# Substitutions in a minibinder against a DUF3862 domain of Agathobaculum faecis

A β-sheet poses two chemical problems for a binder: its edge offers backbone groups that need hydrogen-bond partners, while its face mixes nonpolar side chains with polar ones that are costly to bury unpaired. Here the sheet belongs to a DUF3862 domain-containing protein from Agathobaculum faecis, and the binder has 89 residues. All structures and binding effects below are model predictions, so experiments might show something different.

Target sequence: MIIWLLWTSFSPFSSNIKDDGLVTLSEYNSIQNGMTYSEVIDIFGSDGENLSSVTIGDEQYHTEIYSWDGNGSLGANCNITFQGGKVVAKAQIGLE

Starting binder: SMSLEEVEKELKKLKKEIKERMKSGEGFTEKEAKDILKEIKEKVKLIKEIEKKEGIKPRNISLEIEPPNEESRATYVAQLLAFIGMLLQ

Folding the sequences together gives this model.
Amino acid sequence: MIIWLLWTSFSPFSSNIKDDGLVTLSEYNSIQNGMTYSEVIDIFGSDGENLSSVTIGDEQYHTEIYSWDGNGSLGANCNITFQGGKVVAKAQIGLE
Amino acid sequence: SMSLEEVEKELKKLKKEIKERMKSGEGFTEKEAKDILKEIKEKVKLIKEIEKKEGIKPRNISLEIEPPNEESRATYVAQLLAFIGMLLQ
């Protein structure tokens, strides 16, 4: 604990470093279409909350939408939509 | 002019209408899916105008979504439904 606090105090990184599970705008902006869920959580540092799971016909159209709490204004958050296991859409409000 | 509460009420109504139509299995045409996005964009614009008028710290709002096609209409509408939910938080 003390070593961590000293490291944080001397680091040029802000308190916005993604070790608390809150998504930053920078992390959100780095998400690209075609990324897998595993690649997204590697960037965000946490699992999302599943909002929706829908299969329409073939499994290649299986759609899942996940939400993450965000760093920024009160209630800042984002969601990422996966179709066939790959990012196809993203949205955010209030991330910084 | 509208209040933030009134815009939220309209978004809740839109969310309910979309959910009811999805449950019925009726589906959405490509035009209907695009019209839903247009309505949501108008509500986002109103939210930003109200926040500015009332001195509330403006929030950046972003949506990156591909236009719908024959195969993606249902997925597209599901994404819009989630976006409405995000705005209502």

Binder residues 60–64 run alongside target residues 90–94, pairing through their backbones, and the binder's third helix lies across the sheet. Each design modifies the incumbent, the best binder so far, and is compared with it.

## L63N + L87A

In the binder's strand, L63 contacts target A91, while L87 in the third helix only grazes target I93. Replacing both is predicted to be tolerated, and the starting binder remains the incumbent. N63 still meets target A91, and A87 has no steady partner. Neither leucine appears essential in this background.

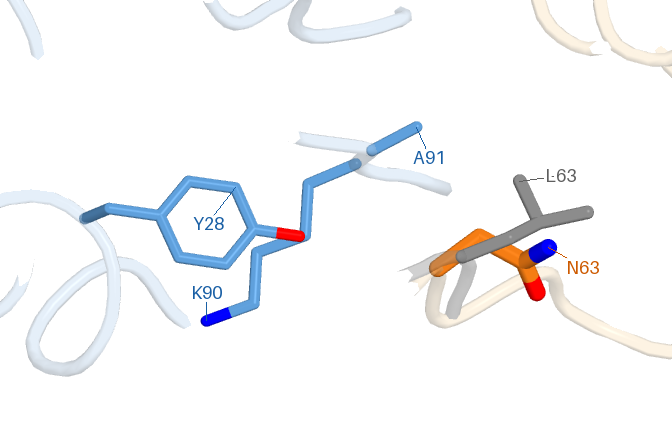
L63N beside target Y28, K90 and A91, with the old side chain gray, the new one orange and target residues blue. Throughout, dashed lines are the polar contacts of just the one model drawn; a bond that most other predictions lack is treated as absent in the text.

## A82S + L87K

Both substitutions fall in the third helix, where A82 touches target I65 and L87 lies at the fringe of target I93. Predicted affinity is much lower, and the pair is discarded. The binder shifts, with S82 hydrogen-bonding to target N79 and K87 to target N77. These bonds apparently fail to repay the loss of original contacts, including the hydrogen bond from binder T75 to target T63.

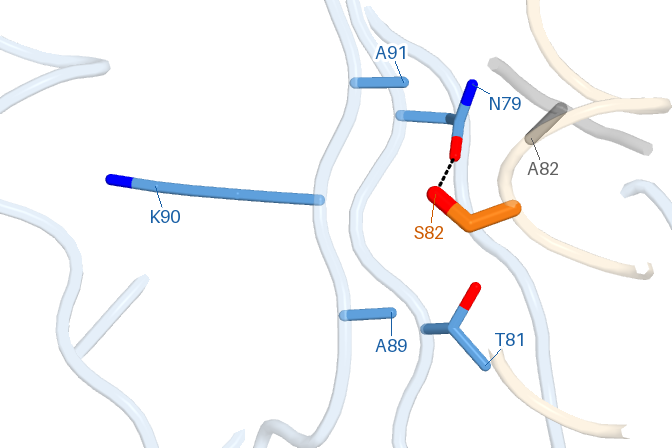
A82S with target N79, T81, A89, K90 and A91.

## L37K + E64D

L37, in the second helix, has no steady target contact; E64, in the strand, rests against target K90 and pairs with its backbone. The predicted effect is positive, making this design the incumbent. K37 stays off the interface and D64 keeps the same interactions, while binder M86 gains target N77, C78 and N79. The helix may be better seated, but the contacts do not reveal which substitution is responsible.

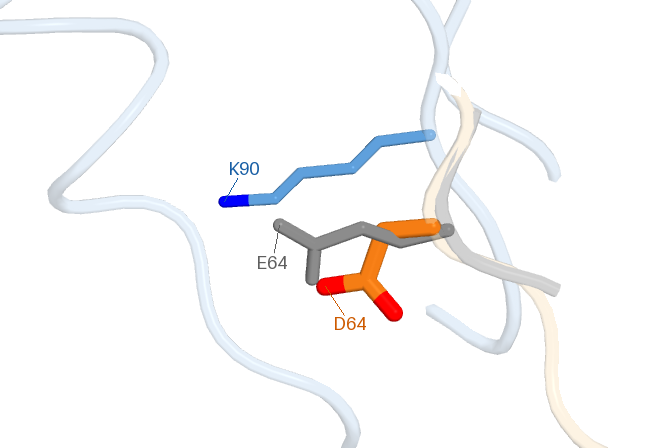
E64D beside target K90.

## I61V + E71M + F83L

The binder's strand residue I61 contacts target I93, its loop residue E71 target Y61, and its helix residue F83 target A91. Together the substitutions are predicted to diminish binding sharply and are dropped. V61 and M71 retain their partners, but L83 scarcely reaches target A91. Alanine's small side chain may need a large neighbour to cover it, although any of the three changes could contribute.

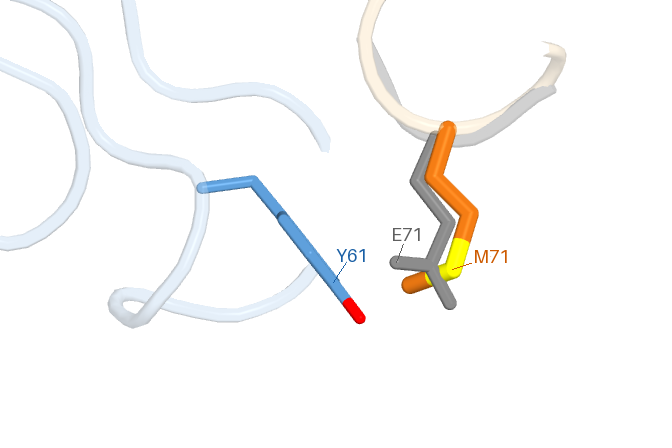
E71M beside target Y61.

## I61V + L63F

These binder strand positions lie against target I93 and A91, respectively. Predicted binding is reduced, so the incumbent stands. Both new side chains keep those partners, though binder A82 loses target I65. Valine, one carbon smaller than isoleucine, may fill its space less well, but the contacts offer no clear explanation.

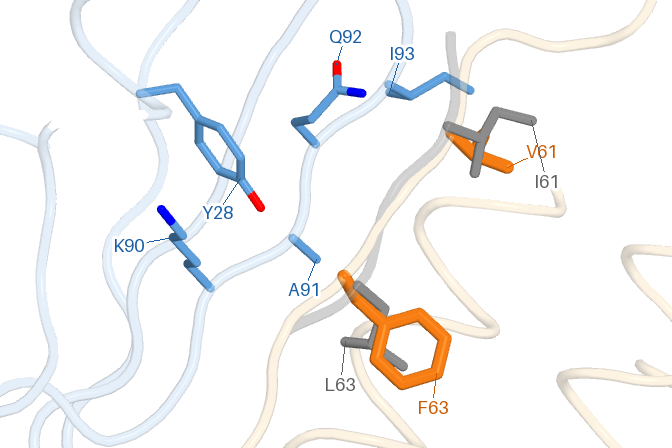
L63F and I61V with target Y28, K90, A91, Q92 and I93.

## R59M + S62L

Binder R59, in the loop before the strand, leans on target I93, and S62 engages target Q92 through both backbone and side-chain hydrogen bonds. The pair is predicted to be severely damaging and is rejected. The model cannot place this binder reliably, so its contacts are unknown. Loss of the serine hydroxyl or the arginine charge could be responsible.

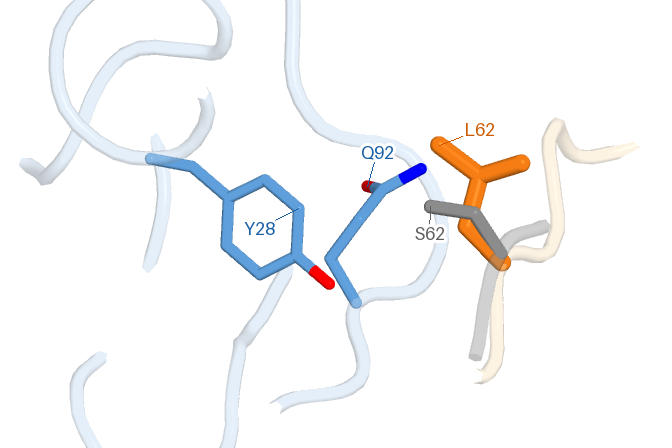
S62L with target Y28 and Q92.

## E71L + F83L + L87T

In the incumbent, E71, F83 and L87 contact target Y61, A91 and I93, respectively. Predicted affinity is far lower, and none of the substitutions is kept. Again no dependable arrangement emerges. This is the second large predicted loss to combine F83L with a nonpolar residue at 71, so both positions are suspect.

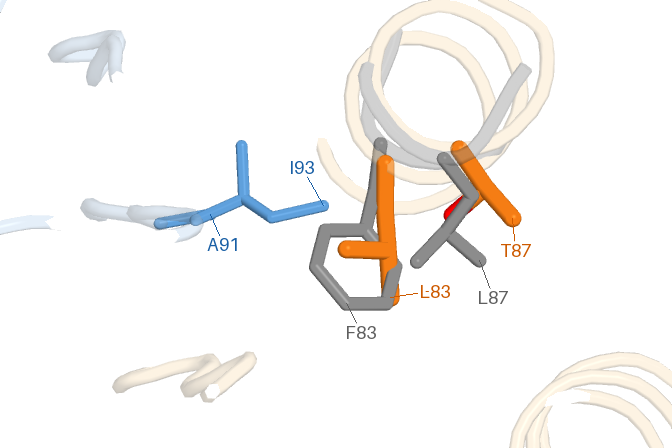
F83L and L87T with target A91 and I93.

## A78L + Q79F

On the third helix, A78 only brushes target I65, while Q79 hydrogen-bonds to target T81 and touches target A89. This combination is predicted to boost binding and becomes the incumbent. L78 reaches target T63, and F79 spreads across target A89, K90 and A91. Broader nonpolar coverage of the sheet probably outweighs the lost glutamine hydrogen bond, though the two contributions cannot be separated.

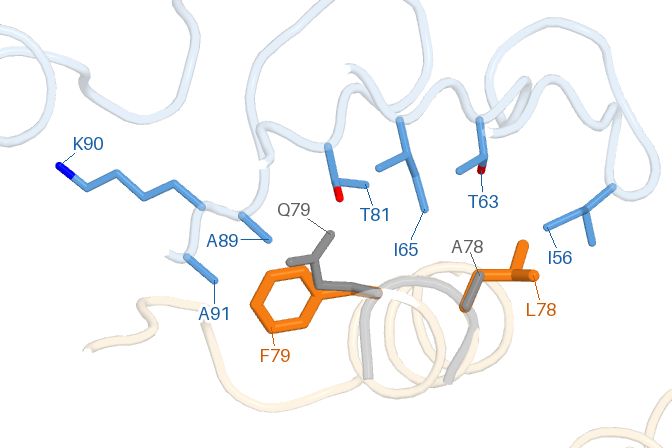
Q79F and A78L with target I56, T63, I65, T81, A89, K90 and A91.

## D64E + L78G

Binder D64 pairs with target K90, and L78 sits against target T63. The predicted effect is strongly negative, leaving the incumbent in place. E64 preserves the pairing, but G78 makes only faint contact with target I65, and binder A74 loses target I56. Glycine, which removes the side chain and tends to destabilize helices, is the likelier cause, though the return to glutamate may add to it.

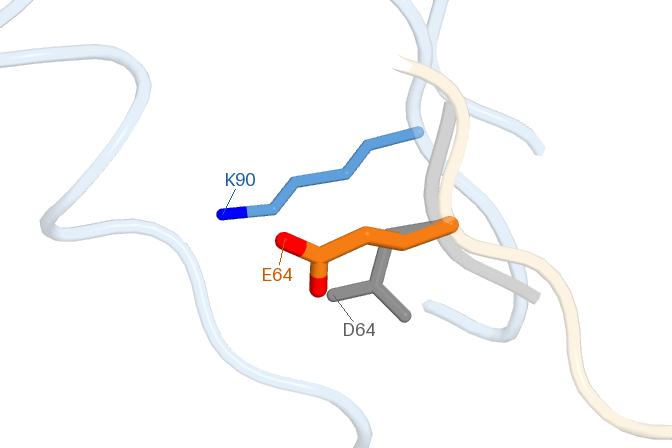
D64E beside target K90.

## F79D + M86W

These helix residues both cover broad patches: F79 spans target residues 89–91, and M86 bridges target residues 77–79 and 91–93. Predicted binding is greatly reduced, and the design is set aside. D79 touches only target T81, while W86 keeps only the 91–93 side. Aspartate probably covers too little of the sheet, and the rigid indole may not fit where flexible methionine does.

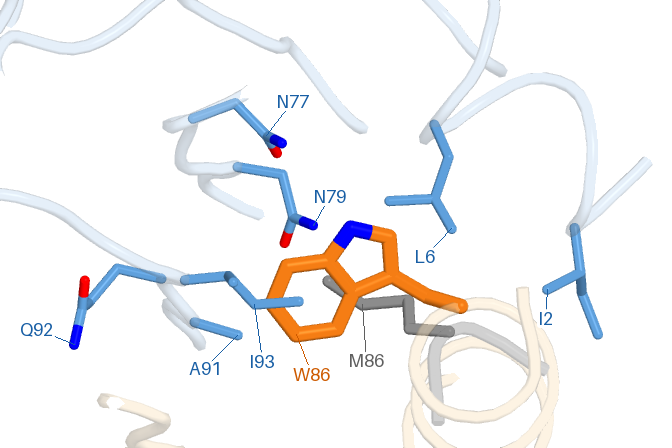
M86W with target N77, N79, A91, Q92 and I93.

## K12R + L63F

K12, in the first helix, has no steady target partner, whereas L63 meets target A91. Predicted binding is essentially unchanged, and the incumbent is retained. R12 remains off the interface and F63 keeps target A91. Position 63 thus seems permissive, which points to I61V in the earlier I61V + L63F loss, although the backgrounds differ.

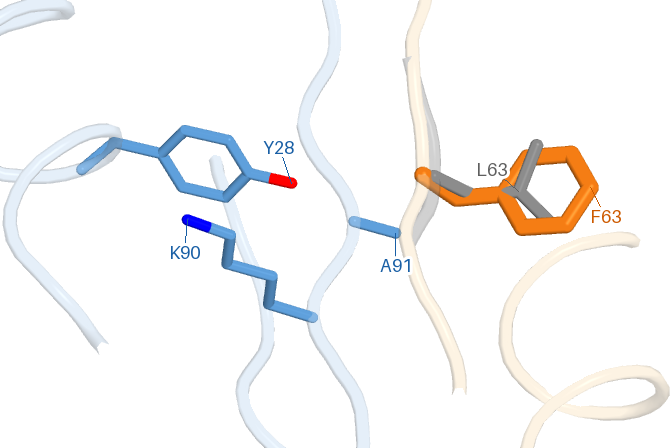
L63F with target Y28, K90 and A91.

## A82L + L87R

In the third helix, A82 adjoins target I65 and L87 adjoins target I93. The substitutions are predicted to be highly damaging and are not adopted. The binder moves: L82 lands on target residues 89–91, R87 forms a salt bridge with target D69, and contacts with target Y61 and I56 disappear. As with L87K, a cation at 87 reaches target N77 and may pull the helix out of position, but position 82 changes in both designs too.

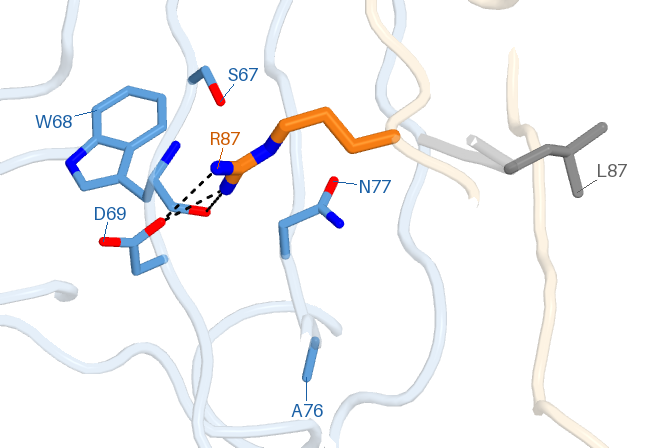
L87R with target S67, W68, D69, A76 and N77.

## E66R + L87I

Binder E66, in the loop after the strand, makes slight contact with target N33, and L87 rests on target I93. Predicted affinity is lower, so neither change is kept. R66 remains peripheral, and I87 has no steady partner. Because L87A earlier lost this contact without a net penalty, the cause may instead be the charge reversal or isoleucine's β-branch within the helix.

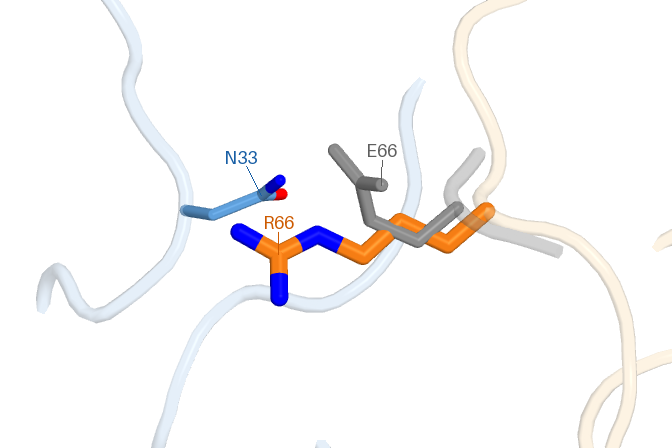
E66R near target N33.

## F79Q + M86Q

Binder F79 covers target residues 89–91, and M86 lies between the target strands bearing N79 and A91. The predicted effect is negative, and the incumbent holds. Q79 regains the hydrogen bond to target T81 but gives up target K90 and A91. Q86 bonds to target N77, N79 and the A91 backbone. These polar interactions seemingly do not offset the cost of removing the amides from water and reducing nonpolar coverage.

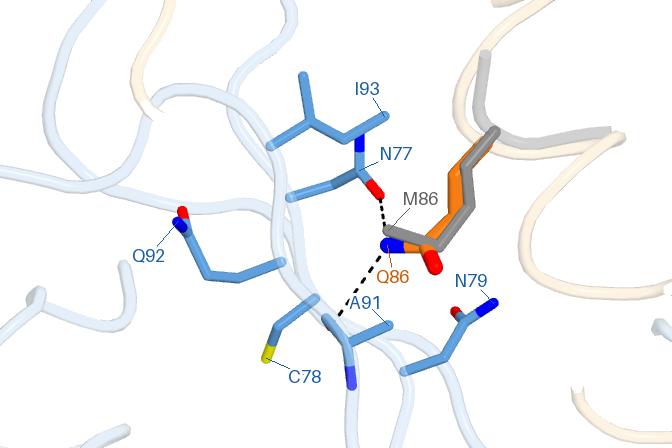
M86Q with target N77, C78, N79, A91, Q92 and I93.

## A74I + F79H + A82H

Along the third helix, A74 contacts target I56, F79 target residues 89–91, and A82 target I65. The trio is predicted to be advantageous and becomes the incumbent. I74 keeps target I56, and H82 extends to target L51 and S52 while retaining I65. H79 lies against target A89 and K90 and hydrogen-bonds to target T81 and the K90 backbone. Histidine may suit this mixed surface by combining a flat ring with polar nitrogens, though no substitution is isolated.

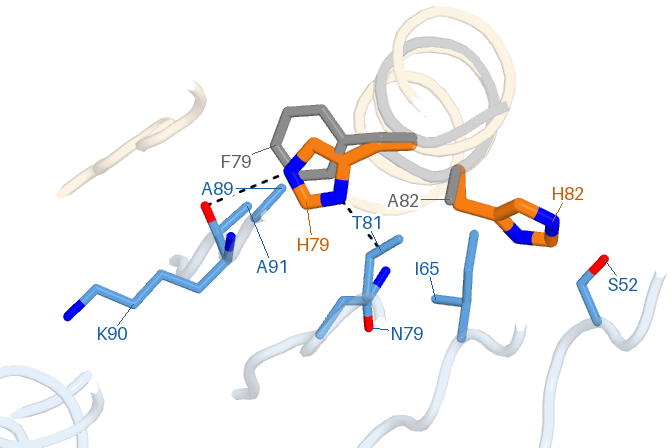
F79H and A82H with target S52, I65, N79, T81, A89, K90 and A91.

## V7I + S62D

V7, in the first helix, has no steady target contact; S62 touches target Y28 and hydrogen-bonds to target Q92. The pair is predicted to be tolerated, without displacing the incumbent. I7 stays off the interface. D62 keeps the backbone pairing and trades the side-chain bond to target Q92 for one to target Y28, which binder D64 loses. The exchange appears roughly even.

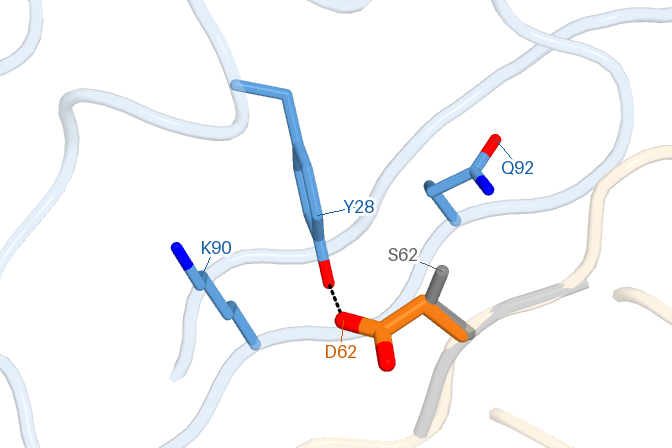
S62D with target Y28, K90 and Q92.

## H79W + F83Y

Binder H79 bonds to target T81 and the K90 backbone, while F83 covers target A91. These substitutions are predicted to diminish binding greatly and are discarded. W79 touches target T81 and A89 but forms neither hydrogen bond, and Y83 still meets target A91. The indole may be too bulky, or the tyrosine hydroxyl may lack a partner.

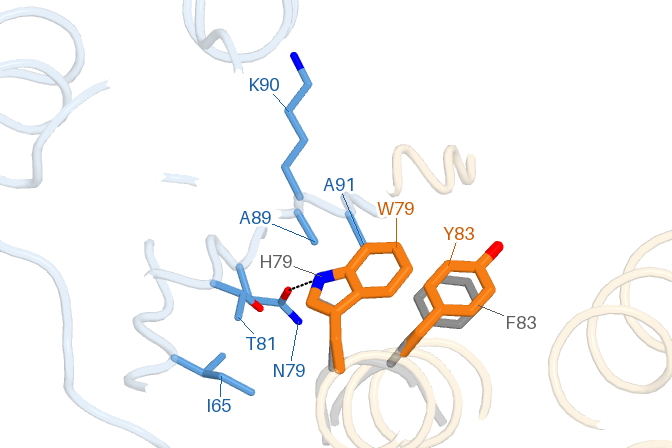
H79W and F83Y with target I65, N79, T81, A89, K90 and A91.

## What the target asks of a binder

The best design carries L37K + E64D + A74I + A78L + Q79H + A82H. Its predicted affinity is far higher than the starting binder's, and its interface is modelled with confidence.

Final binder: SMSLEEVEKELKKLKKEIKERMKSGEGFTEKEAKDIKKEIKEKVKLIKEIEKKEGIKPRNISLDIEPPNEESRITYVLHLLHFIGMLLQ

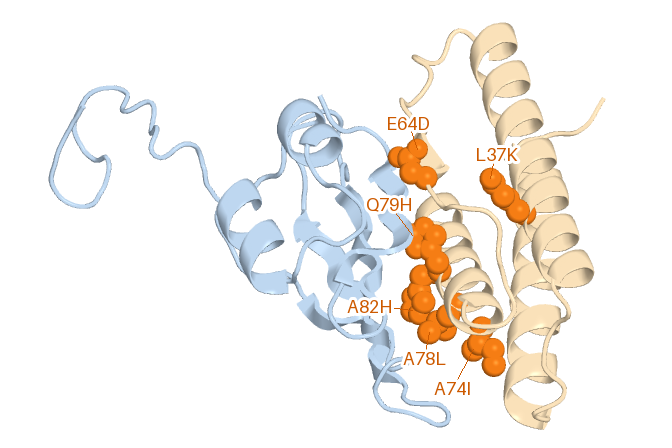
The final complex, with the target pale blue, the binder pale orange and side chains that differ from the start as orange spheres.

Although the substitutions were tested in groups, the predictions favor a consistent arrangement. The binder's strand should pair with the target edge from K90 to G94, with isoleucine at 61, a small polar residue at 62 and aspartate at 64. Position 63 accepts varied side chains.

On the helix, the predictions favor nonpolar bulk at 74 and 78, facing target I56 and I65, and histidine at 82, reaching target L51 and S52. Position 79 suits a single ring, either phenylalanine or a histidine able to bond to target T81. F83 over target A91 and the flexible M86 between two target strands are best retained, as is E71 beside target Y61.

The predictions argue against glycine at 78, aspartate at 79, tryptophan at 79 or 86, leucine at 62 and cations at 87. New hydrogen bonds or salt bridges appear to be a poor trade when they displace the helix or strip nonpolar cover from the sheet.